Target: DUF4265 domain-containing protein

Target sequence: MSSPDTGPPRPARDDPPPPGVGRRIKVWFRFVPREDWLPYDTEGLWATRLSADTARVDNVPFLQDGVAEGETVRFTTDADGVHWATGRVADSGNCTVRVLPVPDGPLGRDARAVHERFSPFGLGGEVFSADFPLVALTVPVGADFRAIKELLVRGRDEGWWHFEVSCATEAWREA

Starting binder: VNFAKRSPLFQEMYLIYLELRARGELPEAPRIRLNSSGSSSSDDEVLFPNGESDVQTAEERERRRQ

This is the structural model for those sequences.
Amino acid sequence: MSSPDTGPPRPARDDPPPPGVGRRIKVWFRFVPREDWLPYDTEGLWATRLSADTARVDNVPFLQDGVAEGETVRFTTDADGVHWATGRVADSGNCTVRVLPVPDGPLGRDARAVHERFSPFGLGGEVFSADFPLVALTVPVGADFRAIKELLVRGRDEGWWHFEVSCATEAWREA
Amino acid sequence: VNFAKRSPLFQEMYLIYLELRARGELPEAPRIRLNSSGSSSSDDEVLFPNGESDVQTAEERERRRQ
């Protein structure tokens, strides 16, 4: 009694995803220091690898422009294994705002006091360090952009902080 | 855009940087997550507690490669 060989041919298989897809990697971004203000010329962000040369950013940027948490970037890997961003592939709809309390202002050097002013909006944020109270905020696509802008501007005008919008979407600009 | 040339935020950041450098405390960015509006700021989470910095100067990067 013979077993019939009725199985279909094995389907062609796609190549497996590159090793490391889904893992956290550090992606470094190069930029030109602004007019010798700060000597830093690179910033590293944690990211989730999506392919051999793309990753989704998982930290909020402090120093570079045009990047927001959640964006997909393309990268290269150098001989030492360091991943370097080479460009944006896809945005996330998120904006990035950096806020620095005026040291002699009403909030002093208190990054947490800055962040608490945005508590009605539930924004995620990170601080550069304990002694350097630069706050970076992610403003998600669903946030109340007009109210956030109004608070940012009021705080600037009242001497609470300096701020910059380092990554803005069209929706942000139109609000 | 002119904000890139004359940013009040970056001017103030530079002053803080100079202050820290004068104290021998070159700023590093271990990143501190602002997870809650709790009453104690000492409980904020340091994301990279091993002293790693998410920013580098060209001098620091070149020294590391040697």

All structures and outcomes here are computed rather than measured, so they may be mistaken.

## Phe10Tyr

Q: What does Phe10Tyr do in the binder's first helix?

A: The mutant ties with the start in silico and is set aside. Tyrosine keeps phenylalanine's contacts with target Arg34, Trp37 and Glu164 but loses Arg98, and its hydroxyl adds no hydrogen bond to the target.

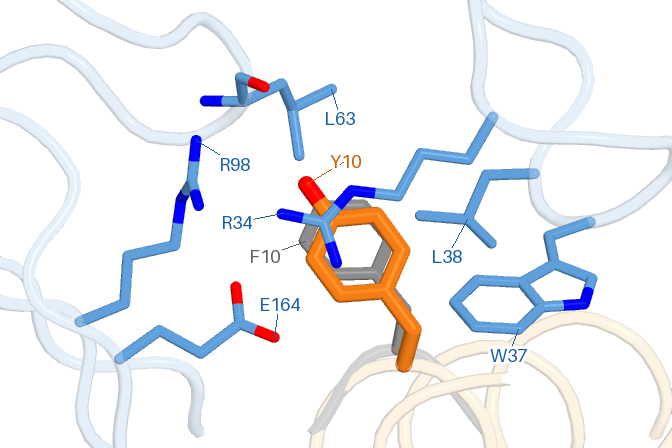
Phe10Tyr, with the old side chain gray, the new one orange, and target residues including Arg34, Trp37 and Glu164 blue. These views use one predicted model apiece and draw its polar contacts as dashes; the text counts only contacts that most of the models share.

## Ala4Asp

Q: Does Ala4Asp, in the binder's opening loop, matter?

A: The prediction is essentially unchanged, and alanine stays. Neither residue holds a contact with the target, so the added charge probably has no partner.

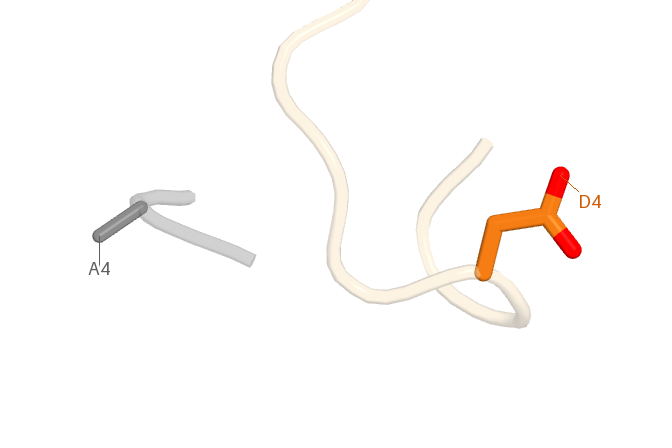
Ala4Asp, with the old binder overlaid on the new pose and no target residue near enough to draw.

## Gln11Lys, Glu19Asp and Leu20Ser

Q: How do Gln11Lys, Glu19Asp and Leu20Ser fare together in the first helix?

A: They underperform the start in silico and are dropped. Originally, binder Glu19 forms a salt bridge with target Arg109, Leu20 rests against target Asp131 and Phe132, and Gln11 has no lasting contact. Shorter side chains might lose that reach, but the mutant's placement is too uncertain to tell.

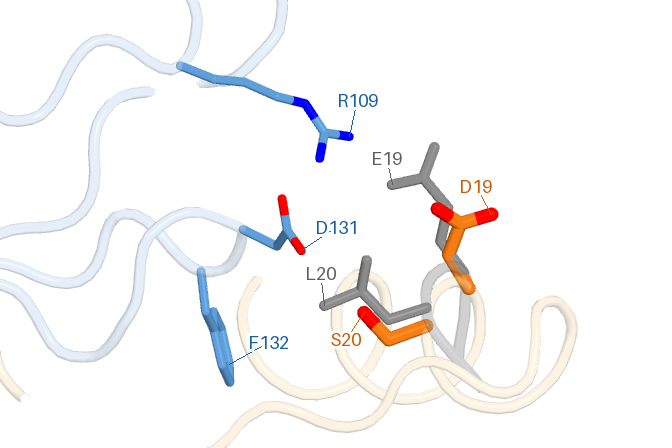
Leu20Ser and Glu19Asp with target Arg109, Asp131 and Phe132.

## Asp54Ala

Q: What follows from Asp54Ala, late in the binder's long loop?

A: In silico it outperforms the start by a wide margin, becoming the running best. Alanine keeps the backbone hydrogen bond to target Gly44 but gives up a salt bridge to target Lys26. Elsewhere, binder Arg6, Leu26 and Arg31 gain contacts with target Trp37, Tyr40 and Gly44, respectively, and binder Glu25 no longer sits near the like charge of target Asp131, though some loop packing is lost. Perhaps stripping water from aspartate costs more than its bridge repays, and alanine lets the loop settle.

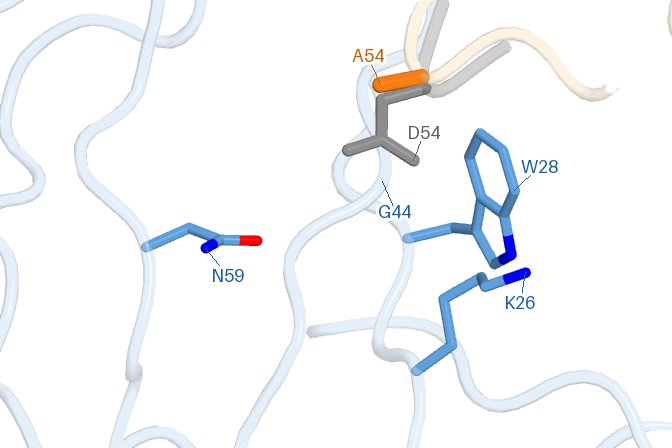
Asp54Ala with target Lys26, Trp28, Gly44 and Asn59.

## Leu20Phe

Q: How does the first helix take Leu20Phe?

A: This mutant outperforms the running best in silico and replaces it. Like leucine, phenylalanine lies against target Asp131 and Phe132, while binder Pro27 regains contact with that same Phe132. A broad aromatic ring may fit this patch more fully.

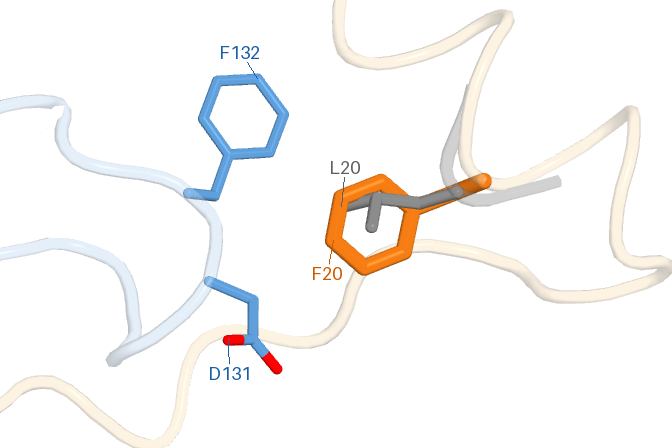
Leu20Phe beside target Asp131 and Phe132.

## Asn2Lys, Arg6Leu and Phe10Glu

Q: What happens when Asn2Lys and Arg6Leu in the opening loop join Phe10Glu in the first helix?

A: Together they outperform the running best in silico, and all are carried forward. Binder Glu10 trades phenylalanine's packing for a salt bridge to target Arg34, plus packing and a backbone hydrogen bond with target Trp37, despite the nearby negative charge of target Glu164. Binder Leu6 stays on Trp37 but loses arginine's bridge to target Glu35, and position 2 remains unengaged. The new charge pair may help, but no substitution can be credited alone.

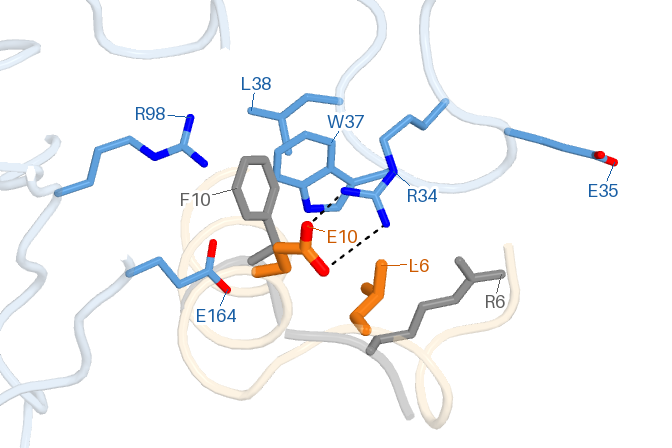
Phe10Glu and Arg6Leu with target residues including Arg34, Glu35, Trp37 and Glu164.

## Glu19Trp

Q: What is the effect of Glu19Trp in the first helix?

A: It matches the running best in silico and is not kept. The salt bridge to target Arg109 disappears and tryptophan finds no stable partner, suggesting that this bridge contributes little.

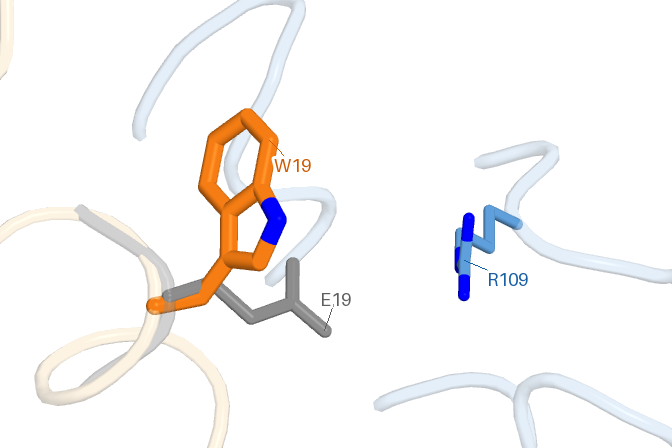
Glu19Trp with target Arg109.

## Val1Leu

Q: Does Val1Leu, at the binder's amino terminus, make a difference?

A: Hardly any in silico, so valine remains. Neither side chain settles on the target, which probably leaves the extra carbon nothing to cover.

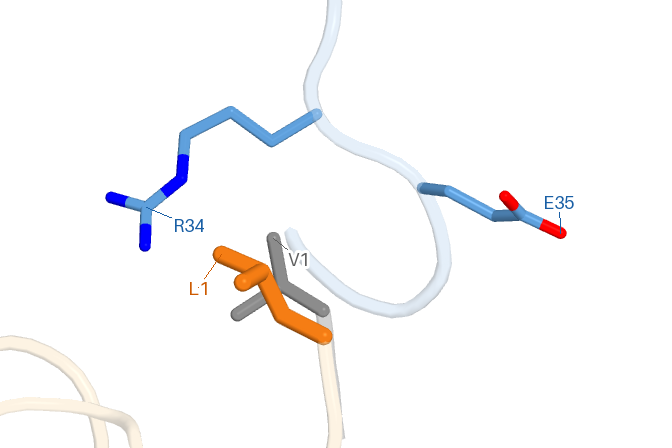
Val1Leu with target Arg34 and Glu35.

## Pro27Met, Arg31Asp and Phe48Leu

Q: How does the long loop respond to Pro27Met, Arg31Asp and Phe48Leu?

A: The mutant underperforms the running best in silico and is discarded. Binder Arg31 bridges to target Glu43 and Glu126 and hydrogen-bonds to the target backbone at Gly44 and Val60. Aspartate forfeits these links and puts negative charge beside Glu126. Binder Leu48 keeps target Trp46 but loses Lys26, Trp28 and Gly44, whereas binder Met27 adds packing. The charge reversal is a likely cause, though it is not tested alone.

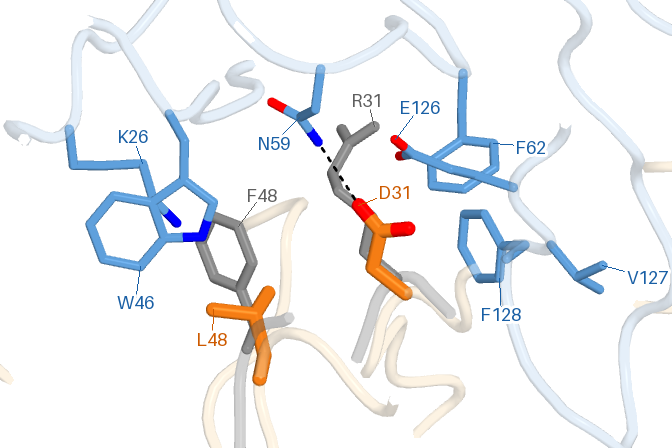
Arg31Asp and Phe48Leu with target residues including Lys26, Trp46, Phe62 and Glu126.

## Leu34Ile

Q: What comes of Leu34Ile in the long loop?

A: The computed result is a draw, and leucine is retained. Both isomers touch target His115 and Val127 and form a backbone hydrogen bond with target Gly125, so the site appears to accept either branching pattern.

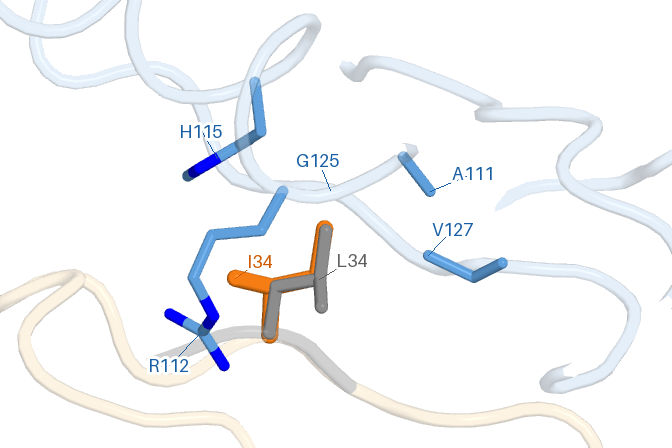
Leu34Ile with target residues including His115, Gly125 and Val127.

## Ser40Phe

Q: What does Ser40Phe do midway along the long loop?

A: It leaves the prediction about level and is passed over. Serine only grazes target Arg112, and phenylalanine makes no persistent contact, apparently finding no surface to bury its ring against.

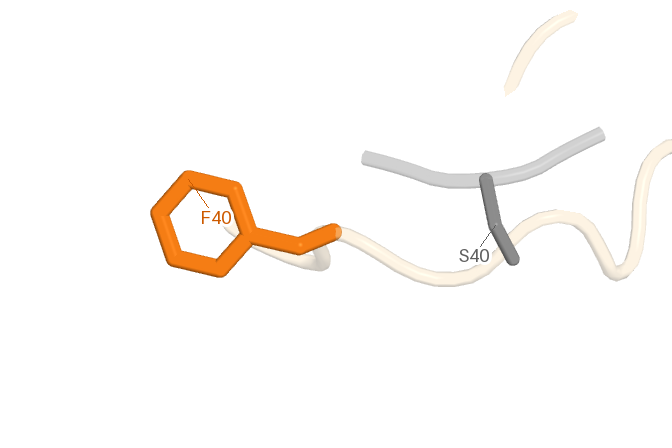
Ser40Phe, with the old binder overlaid on the new pose and no target residue within drawing range.

## Asp44Tyr

Q: How does Asp44Tyr, also in the long loop, compare?

A: In silico it underperforms the running best, so aspartate stays. A salt bridge to target Arg112 gives way to a hydrogen bond and packing with that residue, and binder Arg33 ends up near the like charge of target Arg24. A neutral ring seems a poor replacement for the charge pair.

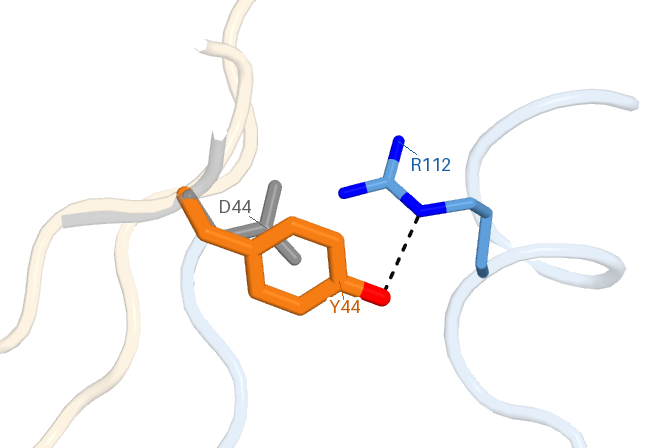
Asp44Tyr beside target Arg112.

## Glu12Asp

Q: What happens when Glu12Asp shortens a side chain in the first helix?

A: The mutant is on a par with the running best in silico and is not adopted. Aspartate loses target Leu100, keeps Pro103 and His162, and adds a hydrogen bond to that histidine. These changes may cancel.

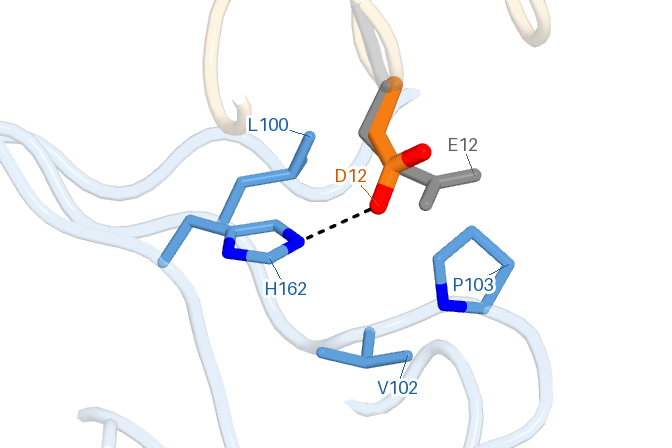
Glu12Asp with target Leu100, Val102, Pro103 and His162.

## Glu28Asn, Leu47Ile and Gln56Trp

Q: Where do Glu28Asn, Leu47Ile and Gln56Trp, all in the long loop, leave the design?

A: It underperforms the running best in silico, and none is kept. Binder position 28 stays peripheral, Ile47 adds contact with target Glu126, and Trp56 keeps target Trp28 and the main-chain pairing with Asp41 and Thr42. However, binder Arg31 and Arg61 lose hydrogen bonds to target Gly44 and Thr42, respectively, and Arg61 nears the positive target Arg30. These indirect shifts may explain the loss, but cannot be pinned on one substitution.

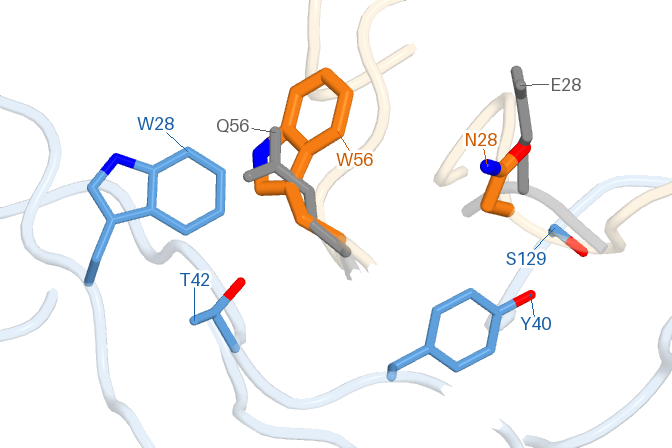
Gln56Trp and Glu28Asn with target Trp28, Tyr40, Thr42 and Ser129.

## Ser7His

Q: What about Ser7His, just before the first helix?

A: The two designs are comparable in silico, and serine stays. Histidine replaces the hydrogen bond to target Glu164 with one to the backbone of target Phe163 while leaning on Glu164, apparently an even exchange.

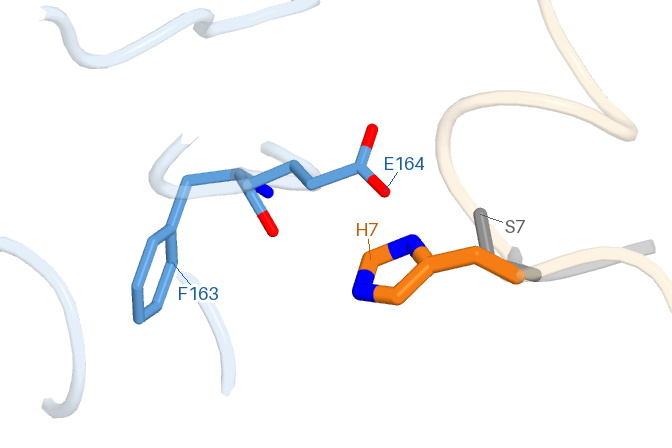
Ser7His with target Phe163 and Glu164.

## What the target wants

The overall best carries Asn2Lys, Arg6Leu, Phe10Glu, Leu20Phe and Asp54Ala, and far outperforms the start in silico.

Final binder: VKFAKLSPLEQEMYLIYLEFRARGELPEAPRIRLNSSGSSSSDDEVLFPNGESAVQTAEERERRRQ

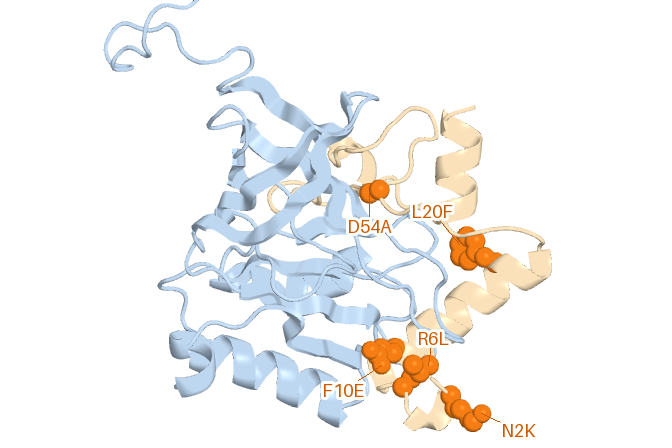
The final complex, with the target pale blue, the binder pale orange and side chains that differ from the start as orange spheres.

The predictions favor a helix that lays hydrophobic Leu9, Met13 and Ile16 across target Trp37, Leu100 and Phe132, with phenylalanine at binder position 20. Glutamate at binder position 10, facing target Arg34, belongs to a favored combination.

In the binder's long loop, they favor a positive residue at 31 for target Glu43 and Glu126 and an aromatic at 48, although these are only changed together. They also favor a negative residue at 44 for target Arg112 and small, neutral alanine at 54, while leucine or isoleucine serves at 34. Backbone hydrogen bonds from binder positions 31, 32, 34, 54 and 56 fasten the modelled loop.

The predictions argue against placing an acid beside target Glu126, removing the charge at binder position 44, or shortening positions 19 and 20 alongside Gln11Lys. Adding bulk or charge where the binder has no firm contact, as at positions 1, 4 and 40, brings no predicted gain.